A lone tryptophan sits among the helices of the transcription and mRNA export factor ENY2, the flowering-plant protein targeted here. The binder is a helical miniprotein of 87 residues. All structures and outcomes are a model's predictions of binding, and none is measured.

Target: MKPKASVNRPPTPDVVENVPEREPTLQELINIKLIETGEKERLMELLRERLVDCGWKDEMETLCRAVVKKKGRNNVTVDELVHVITPKGRVSIPDSVKAELLQRIRTFLVSAAL

Starting binder: EKKEKKEEKEKAEKEMKKLEKILLEVFLLEAIALALAKFFKRRDPRMYKRFFAVAKRQMKRAMKAFGKINIEKLRAKAKKKKKKKKK

The predicted pose of the binder on its target:
Amino acid sequence: MKPKASVNRPPTPDVVENVPEREPTLQELINIKLIETGEKERLMELLRERLVDCGWKDEMETLCRAVVKKKGRNNVTVDELVHVITPKGRVSIPDSVKAELLQRIRTFLVSAAL
Amino acid sequence: EKKEKKEEKEKAEKEMKKLEKILLEVFLLEAIALALAKFFKRRDPRMYKRFFAVAKRQMKRAMKAFGKINIEKLRAKAKKKKKKKKK
Repeated sequence: MKPKASVNRPPTPDVVENVPEREPTLQELINIKLIETGEKERLMELLRERLVDCGWKDEMETLCRAVVKKKGRNNVTVDELVHVITPKGRVSIPDSVKAELLQRIRTFLVSAAL
Repeated sequence: EKKEKKEEKEKAEKEMKKLEKILLEVFLLEAIALALAKFFKRRDPRMYKRFFAVAKRQMKRAMKAFGKINIEKLRAKAKKKKKKKKK
């Protein structure tokens, strides 16, 4: 009905040029700020380090192997793996890791997203 | 006067906490997707890239909750508190 956002791939110069047809959403602004400040990379690296240190990564690999073995290598799909593994992965993340990440997110939102 | 300001700050804090939880969920989902992608990197390189795409889709769905959070109104209200005297 509203065929819109019609992005027909206008030619973009090499220099930073944008076609500001609409204002970014809050979601887009936050994502841009996360990337521009380098905070997304820092937060993901922190999270990765904590998850390795607490053994979560090894547990996820064990879960992945178990699912692949049960289903068979040729029968496993990405969507099925994500559906099965994601809830288990979320439960396995220690509360201390979640709390640390949450504090960093709060700091970012107070200082950068404003 | 002080009571109204306190209530307004409490509402802003509630909306900020919702935003924090949404972002936390997005980061956790991405970490899970990256772990799955890394597991499959040597087993099936084509699936490796698909896990990033699935994670992006899941994060996008989680971020749609931003539209249910009145953050824009809340931030505009907080910023315009100083300037509201004029307009």

Each mutant is built on and compared with the template, the best design so far.

## Positions 19 and 39

On the binder's first helix, L19 rests against target I30 and L109, and F39 against target E61, C64 and R65. What does L19E/F39I do?

The mutant ranks lower, and the model cannot place it reliably. A charge among hydrophobic neighbors may be costly, as may losing the ring at 39.

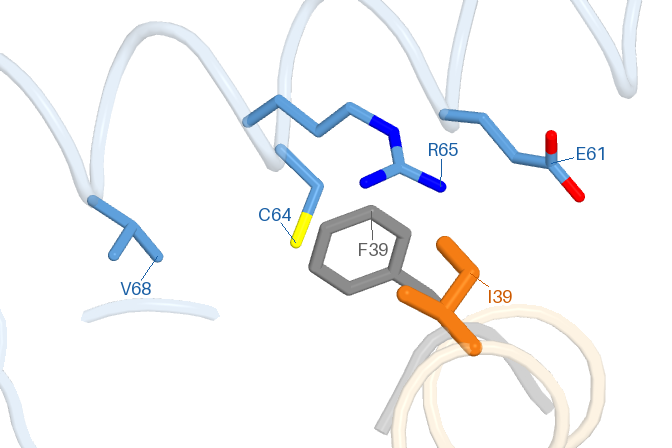
F39I beside target E61, C64, R65 and V68, with the old side chain gray, the new one orange and target residues blue. Here and below, any dashes link polar atoms that lie close in one sampled model; some don't hold up in repeat predictions, and the text doesn't count them.

## Positions 20, 24 and 34

Binder E20 lies against target I105 and forms a salt bridge with R106. Binder L24 meets target K98, L101 and L102, while binder L34 only grazes target M44. How does E20H/L24S/L34M fare?

Predicted affinity falls sharply, and no dependable pose emerges. Histidine gives up the negative charge and serine most of leucine's hydrophobic surface, so either could be responsible.

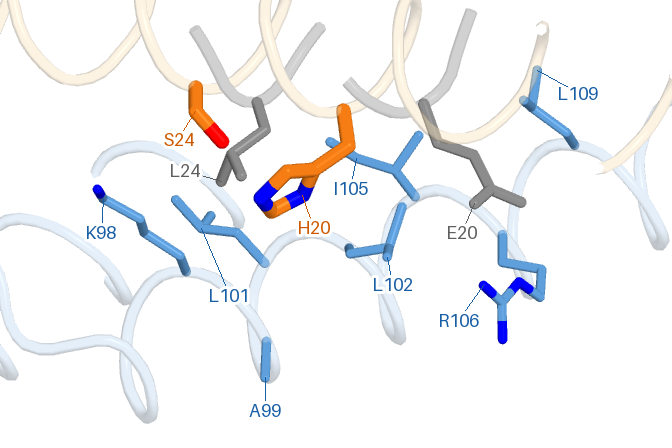
E20H and L24S near target L101, L102, I105 and R106.

## Positions 32 and 63

Binder I32 sits against the target's tryptophan, W56, along with T86, G89 and R90. On the binder's second helix, M63 touches target Q27. What follows from I32T/M63H?

By the model, this mutant is far less likely to bind, and its placement is uncertain. Threonine may be too small and polar to cover the patch beside W56, though M63H could contribute.

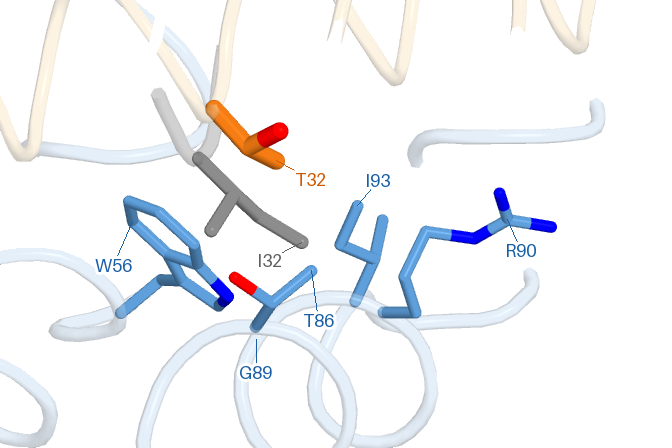
I32T with target W56, T86, G89, R90 and I93.

## Positions 20, 23 and 66

Binder L23 nestles among target I30, I105 and L109, near E20's salt bridge. Binder F66 covers target L26, Q27 and I30. Where does E20D/L23R/F66L rank?

It ranks far lower, without a trustworthy pose. Burying arginine's charge in a hydrophobic cluster is a likely cause, although the other mutations also shrink contacting side chains.

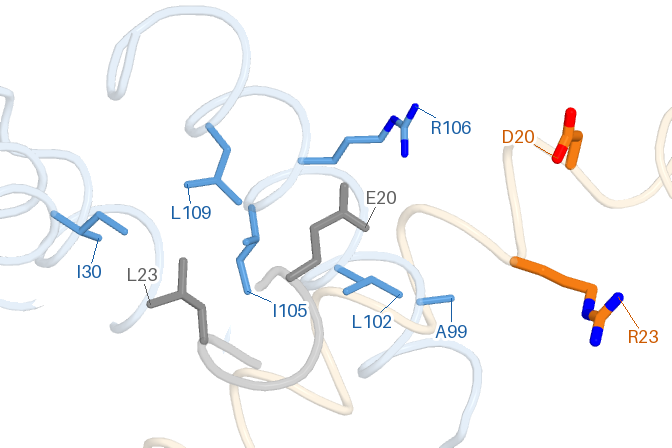
L23R and E20D laid onto the earlier design's pose, near target I30, I105, R106 and L109.

## Positions 23 and 30

Binder L23 occupies that same cluster, while binder E30 pairs with target K40 and leans on M44. What is the effect of L23W/E30D?

Predicted affinity falls a long way, and the model settles on no clear arrangement. Tryptophan is probably too bulky for a space that fits leucine, and the shorter aspartate may also struggle to reach target K40.

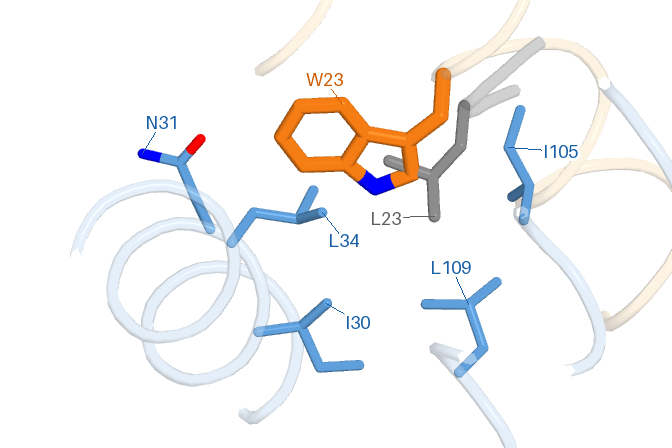
L23W among target I30, L34, I105 and L109.

## Positions 36 and 75

Binder L36 contacts target C64, V82 and I85. R75, on the binder's third helix, skims target L26, A113 and L114. What happens with L36V/R75K?

The ranking holds about level, so the template stays. Valine keeps target C64 and I85 but loses V82, and lysine finds no lasting partner. Salt bridges to target K40 and D79 disappear while packing on M60 and L81 appears, so losses and gains may cancel.

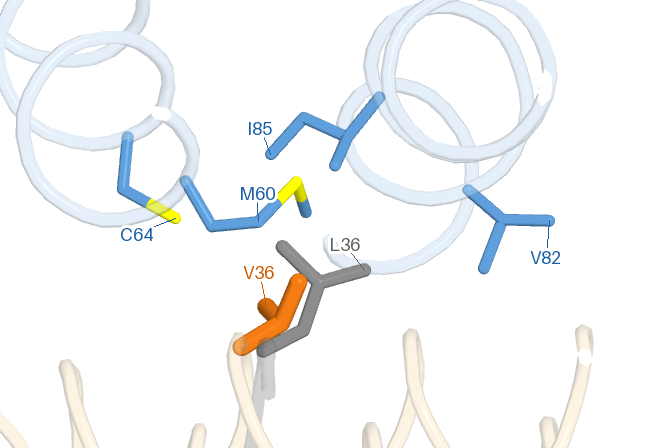
L36V beside target M60, C64, V82 and I85.

## Positions 35 and 39

Binder A35 touches only target W56, and one turn along, F39 lies on target E61, C64 and R65. How does A35F/F39Y compare?

It ranks higher and becomes the template. F35 spreads across target W56, K57, M60, E61 and C64, while Y39 keeps E61 and C64. Binder R43 also loses its closeness to the like-charged target R65. The broader packing may help, but neither mutation is tested alone.

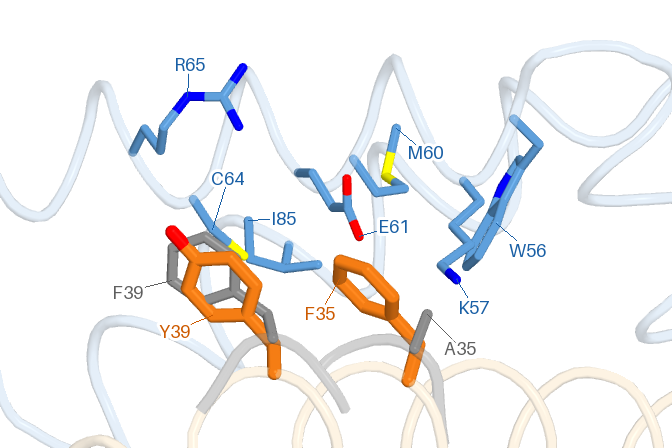
A35F and F39Y along target W56, K57, M60, E61, C64 and R65.

## Position 36

In this template, binder L36 packs only against target I85. What does L36M do?

Predicted affinity is essentially unchanged, and leucine stays. Flexible methionine reaches target V82 as well as I85, apparently too small a difference to matter.

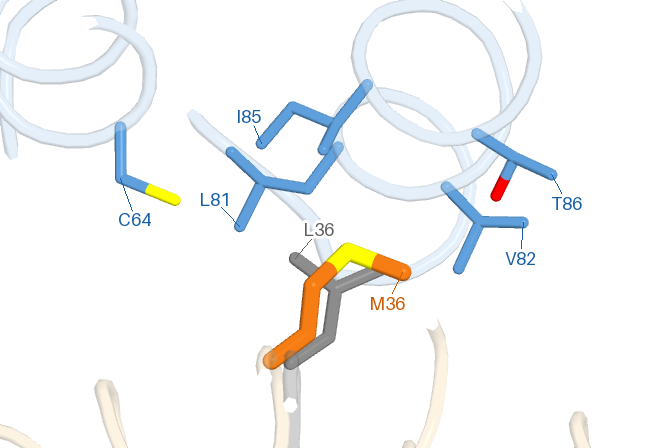
L36M near target C64, V82 and I85.

## Positions 16 and 35

Binder M16 rests on target L109, and F35 spans the target surface from W56 to C64. How does M16R/F35A turn out?

The mutant is about as likely to bind, by the model, and is not kept. R16 hardly reaches target L109, and A35 retains only W56. The contacts do not explain why these losses cost so little, and the result casts doubt on F35 as the source of the earlier gain.

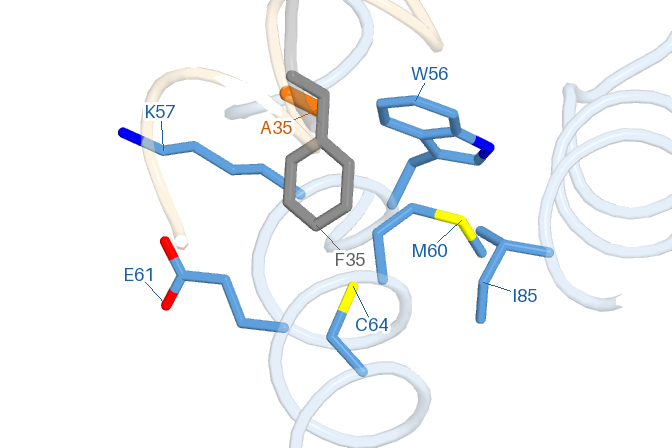
F35A facing target W56, K57, M60, E61 and C64.

## Position 32

Binder I32 still meets target W56, T86, G89 and R90. What comes of I32M?

The ranking hardly moves, and the template stands. Methionine holds target W56, T86 and G89 while losing R90. A hydrophobic side chain of similar size seems an adequate substitute.

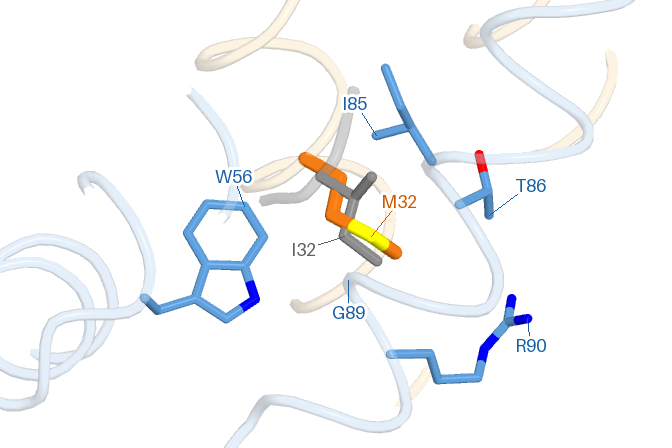
I32M with target W56, T86, G89 and R90.

## Positions 27, 35 and 36

Binder F27 sits among target L34, L43, M44 and I105, with F35 beside target W56 and L36 on target I85. Where does F27Y/F35S/L36I land?

It ranks alongside the template, which stays. Y27 trades target L34 for K40, S35 keeps W56 and M60, and I36 adds M60 and C64. Binder R43 gains a salt bridge with target E61. These additions may offset the loss of the ring at 35.

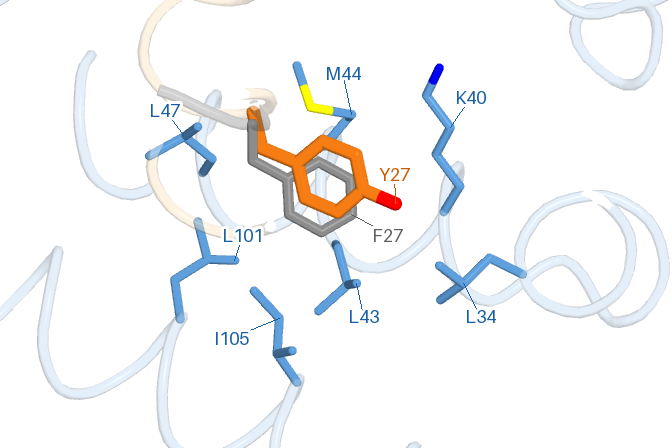
F27Y among target L34, K40, L43, M44 and I105.

## Positions 32, 78 and 81

Binder I32 lies beside target W56, while A78 and K81, on the binder's third helix, make no lasting contact. What does I32F/A78L/K81L do?

Predicted affinity rises, and all three mutations carry forward. F32 keeps isoleucine's partners and adds target I93. Binder L78 reaches target L109, V110 and L114, and binder L81 joins it on V110. Burying more hydrophobic surface at either location could explain the gain.

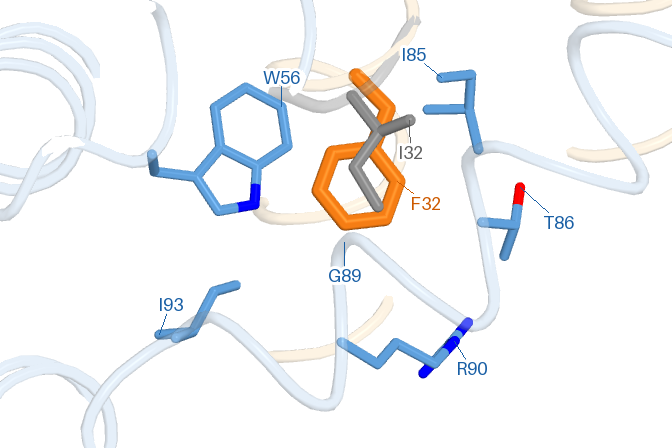
I32F against target W56, T86, G89, R90 and I93.

## Positions 55 and 64

Neither A55 nor K64, both on the binder's second helix, touches the target consistently. How does A55Y/K64A fare?

The model finds it more likely to bind, making it the new template. Y55 packs against target V82 and T86 and forms a hydrogen bond with T86, while A64 remains out of contact. Tyrosine's reach and hydroxyl make it the likelier contributor, though an indirect effect of K64A is possible.

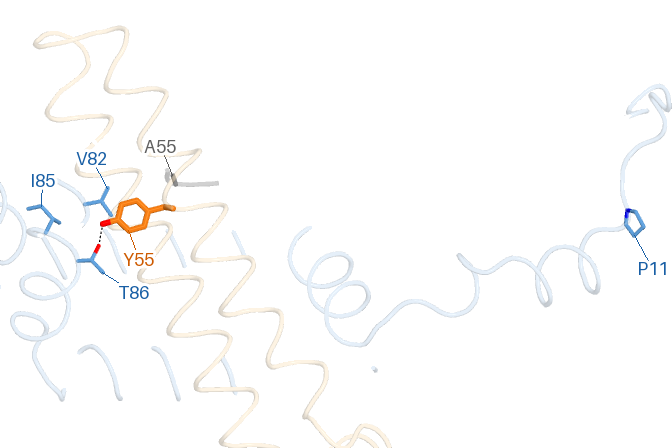
A55Y near target V82, I85 and T86.

## Positions 20 and 21

Binder E20 both packs on target I105 and R106 and pairs with R106's charge. Binder K21 just brushes target L102. What is the result of E20D/K21L?

This mutant ranks lower. D20 preserves the salt bridge but loses the packing, and L21 gains nothing over lysine. Charge alone may not suffice at 20, although contacts also shift elsewhere and K21L could share the cost.

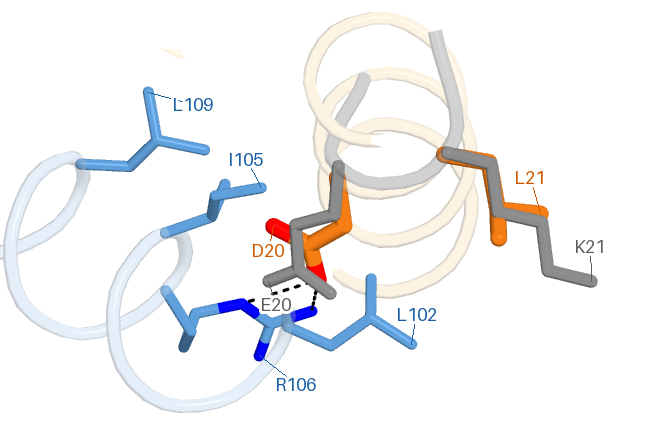
E20D and K21L beside target L102, I105, R106 and L109.

## Position 40

Binder F40, near the end of the first helix, lies against target V68 and L81. What does F40D do?

Predicted affinity falls. Aspartate makes no stable contact, and neighboring Y39 loses target E61. A short, charged side chain probably cannot cover this hydrophobic patch as the ring does.

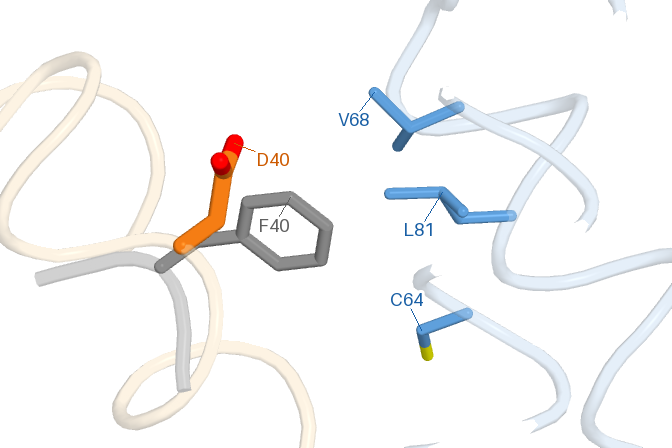
F40D near target C64, V68 and L81.

## Position 36 again

Binder L36 now contacts target V82 and I85. Where does L36I rank?

It ranks higher and becomes the template, although isoleucine itself only grazes target I85. Elsewhere, binder F27 gains target L101, and L28 gains target K98. Binder F32 trades target R90 and I93 for I85, and F40 loses target L81. The helix may seat better, but the contacts give no clear explanation, and L36I brings no net gain when combined earlier with F27Y/F35S.

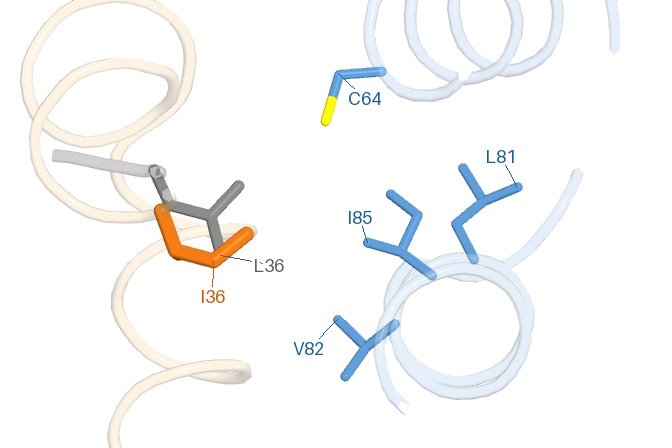
L36I beside target C64, L81, V82 and I85.

## The resulting design

The best design carries I32F/A35F/L36I/F39Y/A55Y/K64A/A78L/K81L. It ranks far higher than the starting binder, with a confidently predicted interface.

Final binder: EKKEKKEEKEKAEKEMKKLEKILLEVFLLEAFALFIAKYFKRRDPRMYKRFFAVYKRQMKRAMAAFGKINIEKLRAKLKKLKKKKKK

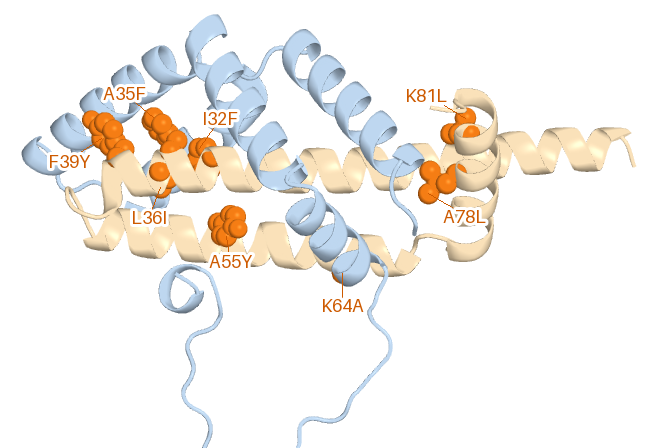
The final complex, with the target pale blue, the binder pale orange and the side chains that differ from the start as orange spheres.

## What the target wants

The predictions favor a long, hydrophobic face on the binder's first helix. Leucines at 19, 23 and 24 and an aromatic ring at 27 cover the target surface around I30, L101, I105 and L109. Position 32 suits a sizable hydrophobic residue beside target W56, with phenylalanine in the best design, and binder F40 covers target V68. Glutamate at 20 supplies both packing and a salt bridge to target R106.

Tyrosine at 39 appears in every improved design, whereas position 35 tolerates small side chains. Position 36 accepts several aliphatic residues, with isoleucine favored in the final setting. Leucines at binder 78 and 81 extend the interface toward target V110. Tyrosine at 55 also accompanies a gain, though its contacts are no longer evident in the final complex.

The clearest thing to avoid is aspartate at 40. Evidence from combined mutations also argues against charge at 19 or 23, tryptophan at 23, small polar residues at 24 or 32, and replacing glutamate at 20.